A binder for Ycf34 from Prochlorococcus faced two kinds of chemistry side by side. The site combined a helix rich in charged and polar residues with β-strands bearing aliphatic side chains and a tryptophan. Nonpolar groups generally gain from burial, whereas polar groups give up their water at a cost unless they find new partners. A series of variants of a 122-residue nanobody was ranked against this mixed surface. All structures and changes in binding were computational predictions, and none was measured experimentally.

Target sequence: MCICINCKWVDRCKTYHDVEKNHKVEHLTSYPDVNAKNPLIHVSLVEEKNGNVSIEWDVRSCSSFYEEIGRWSKIKPGIQVPA

Starting nanobody sequence: EVQLVESGGGLVQPGRSLTLSCAASGFISDDDVMGWYRQAPGKQRELVAAIFLRLRAYADSVKGRFTISRDNAKNSIYLQMNSLRPEDTALYYCALDKFDPNKYYYYIPDYWGQGTQVTVSS

Folding the sequences together gives this model.
Amino acid sequence: MCICINCKWVDRCKTYHDVEKNHKVEHLTSYPDVNAKNPLIHVSLVEEKNGNVSIEWDVRSCSSFYEEIGRWSKIKPGIQVPA
Amino acid sequence: EVQLVESGGGLVQPGRSLTLSCAASGFISDDDVMGWYRQAPGKQRELVAAIFLRLRAYADSVKGRFTISRDNAKNSIYLQMNSLRPEDTALYYCALDKFDPNKYYYYIPDYWGQGTQVTVSS
Repeated sequence: MCICINCKWVDRCKTYHDVEKNHKVEHLTSYPDVNAKNPLIHVSLVEEKNGNVSIEWDVRSCSSFYEEIGRWSKIKPGIQVPA
Repeated sequence: EVQLVESGGGLVQPGRSLTLSCAASGFISDDDVMGWYRQAPGKQRELVAAIFLRLRAYADSVKGRFTISRDNAKNSIYLQMNSLRPEDTALYYCALDKFDPNKYYYYIPDYWGQGTQVTVSS
């Protein structure tokens, strides 16, 4: 859902770094240095099997987006792309 | 230990604007999620907007019309509501979800304000 996984800047972007923190997944970098311009973020409420409700934060568009399809997977080969 | 106080609600005509404010007392961390929820009579409470670090997120029904913001110096968040519609009529709550590393992938607010009424009617 998040366009950032196909963005050249995914391992440098401060916005995606925040998304990683929110989703409690491992950061691609400890020192992001790119400020995204106008990221449009969608939030979904996801009902868990045990009745808990989670918020999922997805970037749907971004003025700084630079398409590099499969960028995340090139950085982490063989690893499943985070939801 | 945290108290949330909303203000800025009122009765307005369709198409007009309102700004809601939520002042927090007590300690707020950068890792905490804050947001606005609303509940109309007879309906379930729904998320309207949320803010986390640099992230801002909105329910589909309010995108393009509502904007959430934060003023760290005043320990406050705001909801700018433009182009109001009768279906926006509800009691609006400010909510805070304190960071907990054991809360994988979910958001359940720990603290709620008392709510501020927004009524959009001719």

Residues were numbered sequentially along each chain, without an antibody numbering scheme. Every substitution was made in the nanobody, and each trial was compared with the working design, the best variant up to that point. The starting nanobody could not be placed reliably on the target, so its contacts were unknown.

The first trial made two substitutions in the second binding loop, CDR2: Arg54→Lys + Arg56→Tyr. One kept a positive charge and the other exchanged a charge for an aromatic ring. The pair was predicted to be damaging. The variant's placement was also uncertain, and no contact could explain the result.

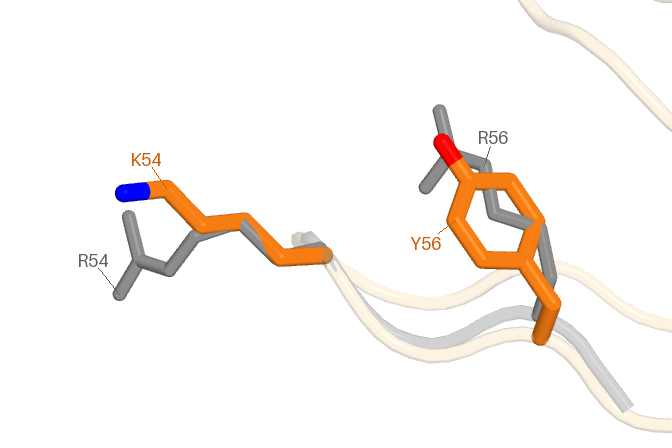
Arg54→Lys + Arg56→Tyr, with the old binder laid onto the new pose, old side chains gray and new ones orange; target residues, blue in other close-ups, were too distant to draw. Only one of the repeated predictions is pictured each time, with dashes for its possible hydrogen bonds; only those that persist from model to model count as bonds in the text.

Trial 2 removed both positive charges with Arg54→Tyr + Arg56→Leu. Predicted affinity decreased. No dependable binding mode emerged, and the effects of the two substitutions could not be separated.

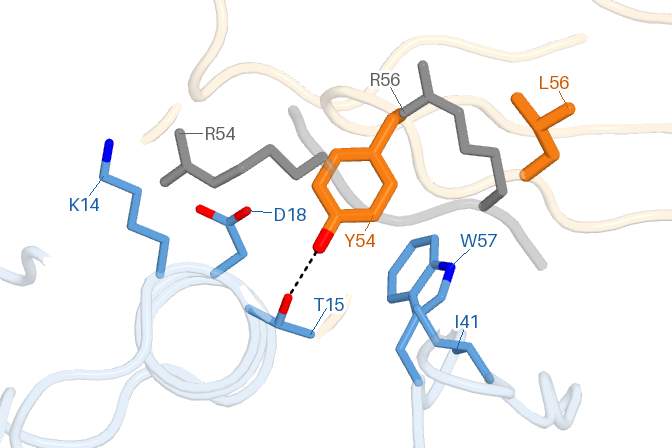
Arg54→Tyr + Arg56→Leu, with target Lys14, Thr15, Asp18, Ile41 and Trp57.

In trial 3, Phe52→Trp + Arg56→Gln enlarged an aromatic side chain in CDR2 and replaced a charge with a neutral amide. This combination was expected to reduce affinity, although the complex was too poorly defined to show why.

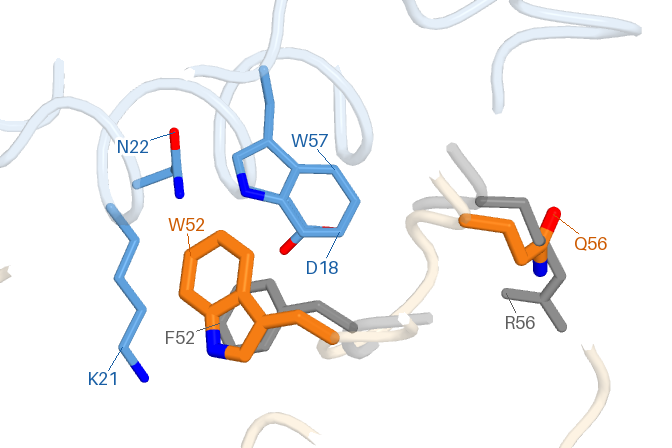
Phe52→Trp + Arg56→Gln, with target Asp18, Lys21, Asn22 and Trp57.

Trial 4 introduced carboxylates into CDR2 and CDR3 through Arg54→Asp + Tyr104→Asp. Together they were predicted to be harmful. With the orientation still unsettled, neither could be singled out as the cause.

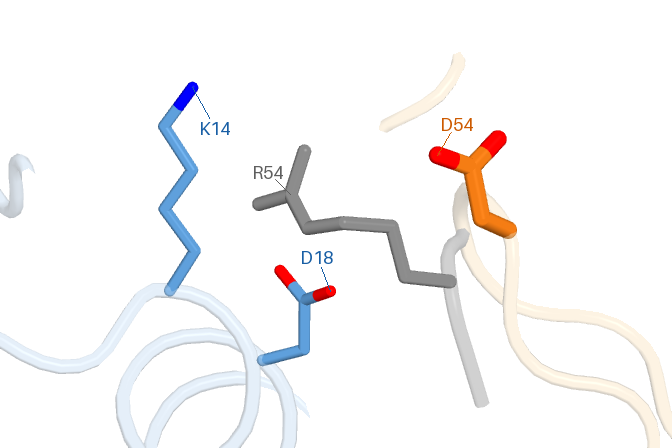
Arg54→Asp, with target Lys14 and Asp18.

Phe52→Val, in trial 5, exchanged the aromatic ring for a small branched side chain. Predicted affinity fell. A loss of nonpolar surface was one possible reason, but there was no trustworthy geometry to support it.

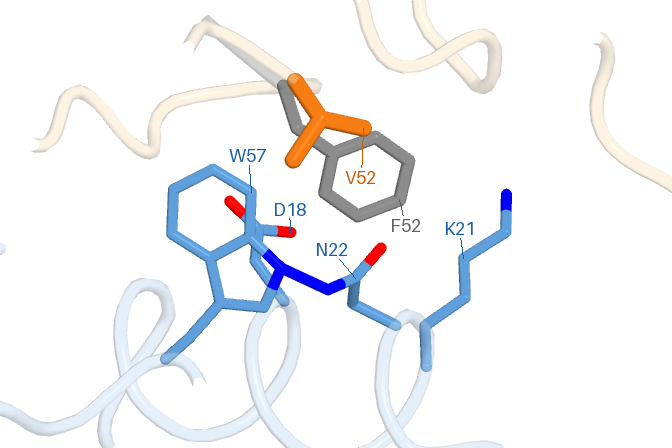
Phe52→Val, with target Asp18, Lys21, Asn22 and Trp57.

Trial 6 added nonpolar bulk to CDR2 with Ala57→Ile. The substitution was predicted to be damaging. The position may have offered little room, though the uncertain structure could not establish a clash.

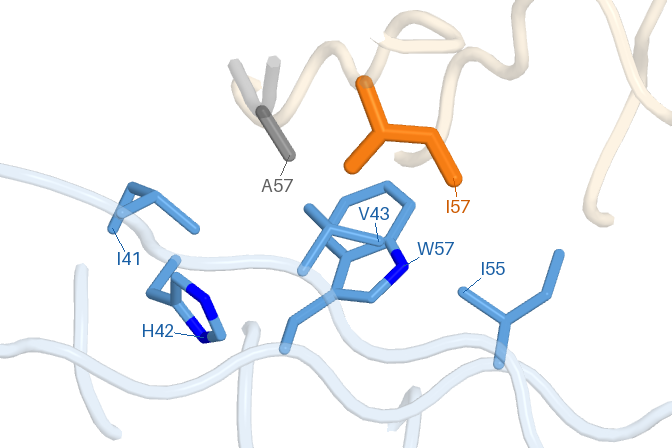
Ala57→Ile, with target Ile41, His42, Val43, Ile55 and Trp57.

In trial 7, Leu55→Lys + Tyr105→His put a charge in place of an aliphatic group in CDR2 and a smaller, more polar ring in CDR3. The pair was expected to reduce affinity. Again, no reliable contacts were available to interpret.

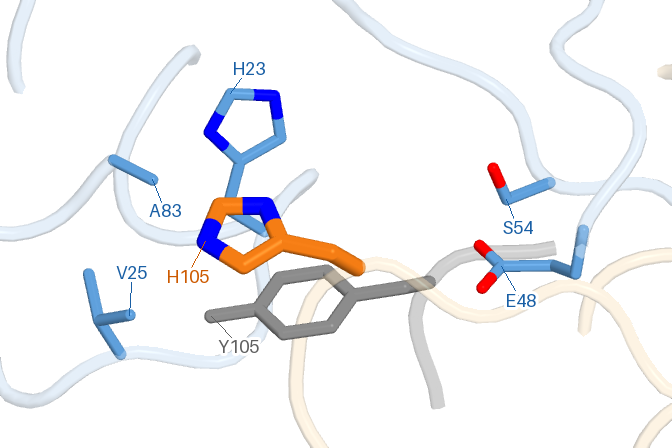
Tyr105→His, with target His23, Val25, Glu48, Ser54 and Ala83.

Trial 8 removed a negative charge from CDR1 with Asp31→Gln. It was predicted to be harmful, for reasons that the ill-defined complex left open. The starting sequence remained the working design.

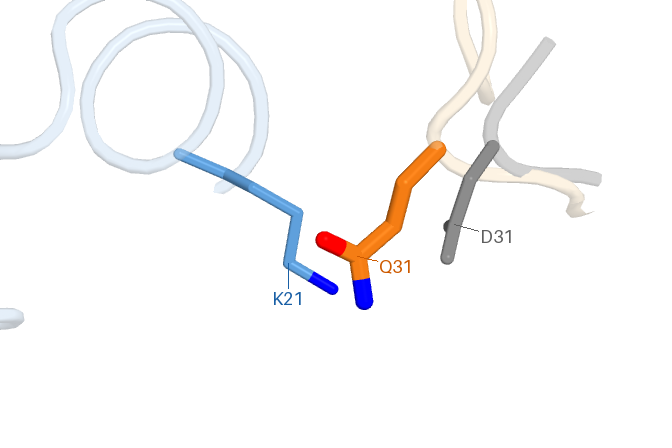
Asp31→Gln, with target Lys21.

Trial 9 exchanged an aromatic ring in CDR3 for a carboxylate with Phe99→Asp. This was predicted to be advantageous, and the variant became the working design. The nanobody now had a credible placement, in which Asp99 formed a salt bridge with target Lys24, a loop residue just beyond the helix. The gain probably came from pairing the lysine's positive charge with an opposite one, which phenylalanine could not supply.

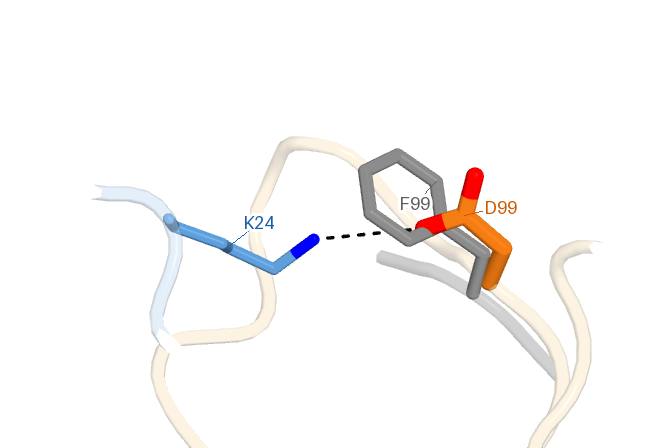
Phe99→Asp, with target Lys24.

In trial 10, Asp31→Tyr replaced a residue that formed a salt bridge with Lys21 on the target helix. Predicted affinity decreased, so aspartate was retained. The tyrosine rested against Lys21, and binder Tyr107 gained a hydrogen bond to the backbone of target Asn22. However, binder Ala57 and Lys63 lost contact with target Ile41 and Leu40, respectively. Since glutamine had also been unfavorable at position 31, the negative charge seemed to be the useful feature.

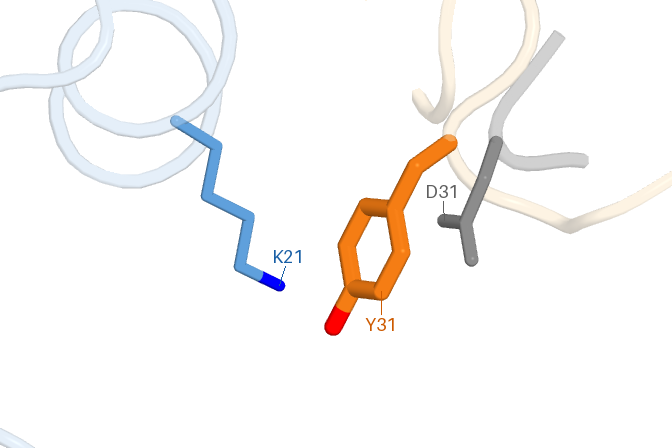
Asp31→Tyr, with target Lys21.

Trial 11 made the substitution Tyr106→Asn in CDR3, where the tyrosine lay against Ile55 on a target strand. Predicted affinity increased greatly, and Asn106 joined Asp99 in the working design. The asparagine contacted target Asn52 and formed a hydrogen bond to the backbone of target Val53. A short amide apparently suited this region better than a bulky ring, perhaps because even a strand with nonpolar side chains can expose polar main-chain groups.

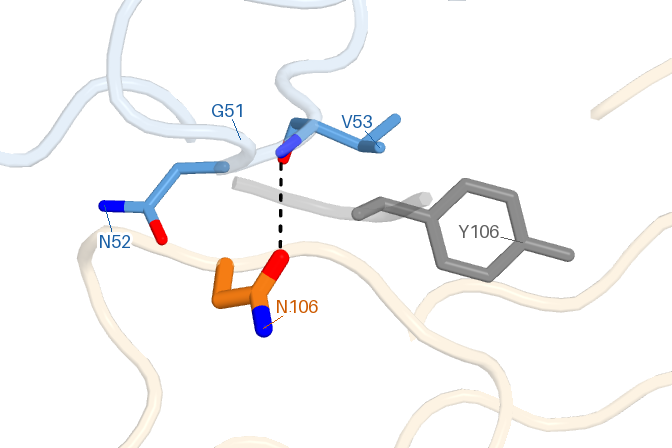
Tyr106→Asn, with the old binder laid onto the new pose beside target Gly51, Asn52 and Val53.

Trial 12 tested Leu55→His. The leucine sat between the target's helix and strands, touching Thr15, Asp18 and Val19 on one side and Ile41 and Trp57 on the other. The substitution was predicted to be severely damaging and was discarded. The nanobody could no longer be positioned with confidence. A flat, polar imidazole was probably a poor fit for a largely nonpolar recess that leucine had filled.

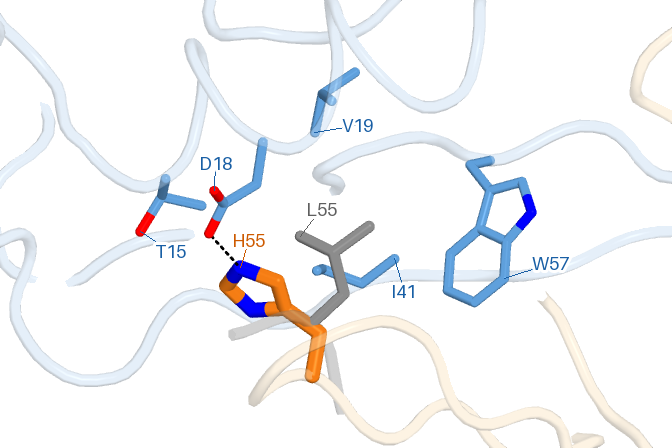
Leu55→His, with target Thr15, Asp18, Val19, Ile41 and Trp57.

In trial 13, Ala57→Ser added a hydroxyl to a side chain that touched target Ile41, Val43 and Trp57. It was expected to reduce affinity sharply, and alanine stayed. Serine kept those neighbors and added hydrogen bonds to the backbone of Ile41 and Val43. Elsewhere, binder Tyr58 lost its main-chain hydrogen bond with target Ile41, and binder Leu47 lost contact with target Leu45, although a close approach of like charges between binder Arg54 and target Lys14 also disappeared. The hydroxyl may have competed with the backbone pairing next door. Taken with the isoleucine result, this suggested that position 57 needed to be both small and nonpolar.

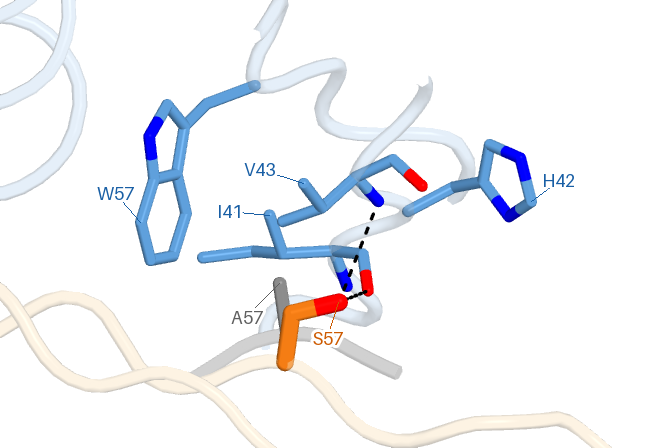
Ala57→Ser, with target Ile41, His42, Val43 and Trp57.

Trial 14 combined Arg54→Lys + Asn106→Leu. The arginine lay against target Lys14 and Asp18, holding the latter through a salt bridge and a main-chain hydrogen bond, while the asparagine engaged target Asn52 and Val53. Predicted affinity dropped steeply, and neither substitution was kept. Lys54 retained only the main-chain bond. Leu106 still touched Asn52 but had no polar group to offer the Val53 backbone. Either loss, or both, could have been responsible.

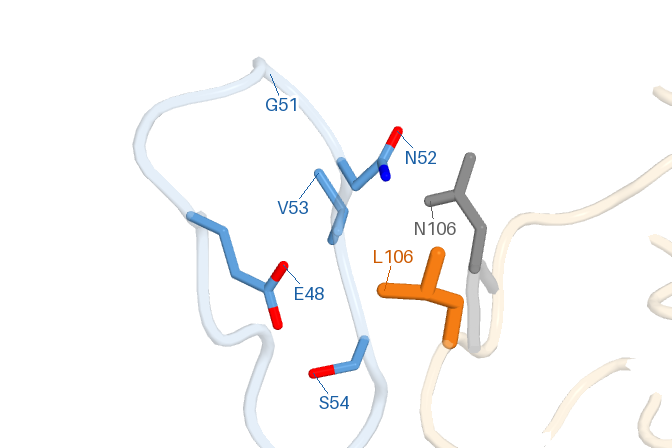
Asn106→Leu, with target Glu48, Gly51, Asn52, Val53 and Ser54.

Trial 15 changed the same asparagine alone, with Asn106→Ile. This was predicted to be very harmful, and the working design stood. Isoleucine touched target Asn52 and Ser54, and binder Ile108 also reached Asn52, but the hydrogen bond to Val53 was gone. In CDR2, Tyr58 lost its main-chain hydrogen bonds to target Ile41, His42 and Val43. Asparagine had now outranked both tyrosine and isoleucine in single substitutions, plausibly because its compact amide helped to seat the nanobody along the strands.

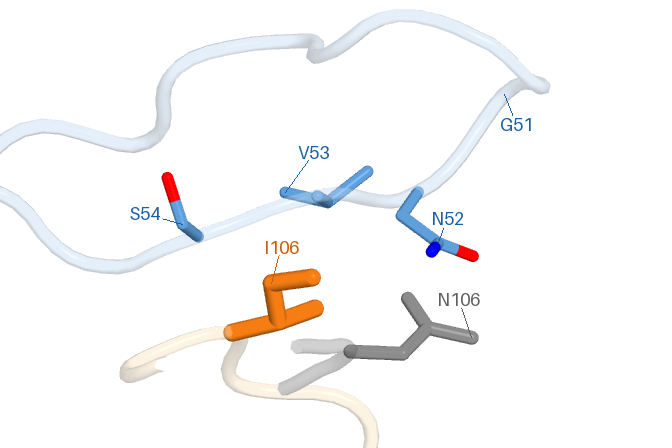
Asn106→Ile, with target Gly51, Asn52, Val53 and Ser54.

In trial 16, CDR3 received Tyr104→Pro + Tyr107→Thr. Tyr104 had no consistent target partner, whereas Tyr107 lay against target Leu45 and Ile55 and paired its backbone with that of Val53. The combination was expected to enhance affinity, and both substitutions entered the working design. Pro104 likewise made no lasting contact, and Thr107 only grazed Val53 and Ile55, so their own contacts did not explain the gain. However, binder Asn106 acquired a hydrogen bond to target Trp57, and the charges of binder Arg54 and target Lys14 were no longer close. The loop may have adopted a more suitable shape, since proline restricts the backbone, but neither substitution could be credited alone.

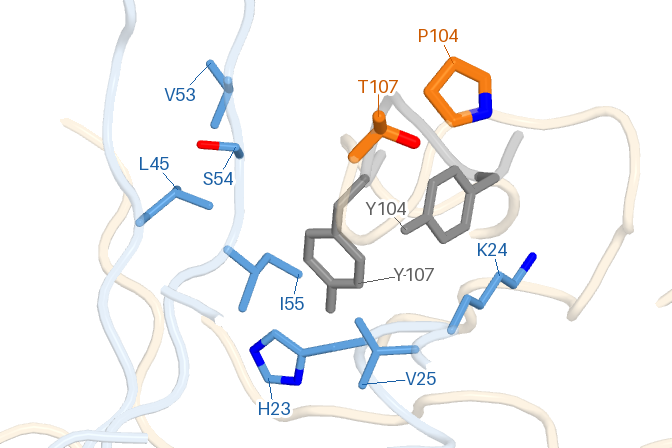
Tyr104→Pro + Tyr107→Thr, with target residues including His23, Lys24, Leu45, Val53 and Ile55.

Trial 17 paired Arg54→Lys + Tyr105→Asp. Arg54 still touched target Lys14 and formed its salt bridge with Asp18, and Tyr105 lay across target Asn22, His23 and Lys24. The pair was predicted to be tolerated, with essentially no change, and was not adopted. Lys54 again kept only its main-chain bond to Asp18. Asp105 formed a salt bridge with Lys24, while binder Asp100 lost its main-chain hydrogen bond to that lysine and binder Lys63 gained contact with target Leu40. Gains and losses may have canceled. The result also suggested that the large predicted loss in trial 14 owed more to position 106 than to position 54.

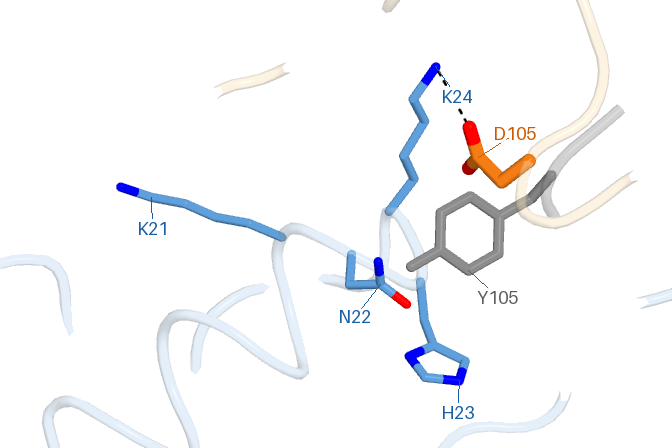
Tyr105→Asp, with target Lys21, Asn22, His23 and Lys24.

In trial 18, Tyr58→Leu altered a residue whose backbone formed hydrogen bonds with target Ile41, His42 and Val43. The substitution was predicted to be harmless but offered no clear benefit, so tyrosine remained. Leucine preserved the backbone pairing with Ile41 and Val43 and lost the bond to His42. Binder Val33 and Lys63 gained contacts with target Trp57 and Leu40, respectively. The position appeared to act mainly through its main chain, which either residue could provide.

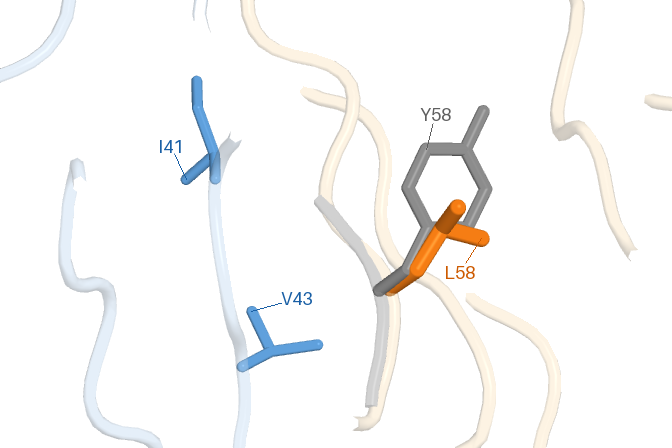
Tyr58→Leu, with target Ile41 and Val43.

The best design overall was the variant from trial 16, carrying Phe99→Asp + Tyr104→Pro + Tyr106→Asn + Tyr107→Thr. Its predicted binding was far better than that of the starting nanobody, and its interface was modelled with confidence.

Final nanobody sequence: EVQLVESGGGLVQPGRSLTLSCAASGFISDDDVMGWYRQAPGKQRELVAAIFLRLRAYADSVKGRFTISRDNAKNSIYLQMNSLRPEDTALYYCALDKDDPNKPYNTIPDYWGQGTQVTVSS

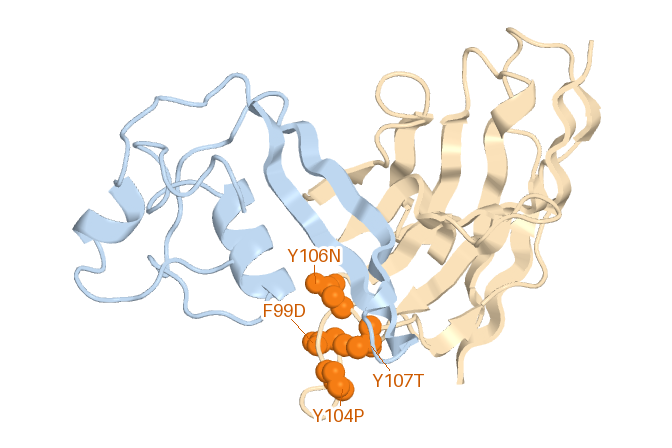
The whole final complex, with the target pale blue, the nanobody pale orange and side chains that differ from the start shown as orange spheres.

Taken together, the predictions favored a binder with a closely fitted nonpolar center. Leu55 lay between the target's helix and strands, the small Ala57 met target Ile41, Val43 and Trp57, and Phe52 covered target Lys21, Asn22 and Trp57. Beside them, position 58 paired its backbone with a target strand and accepted tyrosine or leucine. Framework residues Tyr37 and Leu47 extended the packing to target Leu45, and binder Asp60 formed a salt bridge with target Arg60, although these framework positions were never varied.

Around that center, the predictions favored matched polar groups: aspartates at binder positions 31 and 99 for target Lys21 and Lys24, and asparagine at 106, which in the final model paired its backbone with target Ile55 and hydrogen-bonded to Trp57. Binder Arg54 complemented target Asp18 but was not shown to be essential, and Pro104 and Thr107 were supported only as a pair. The changes to avoid, by the same predictions, were polar side chains at 55 or 57, extra bulk at 57, valine in place of the ring at 52, loss of the charge at 31, and a bulky or purely nonpolar side chain at 106.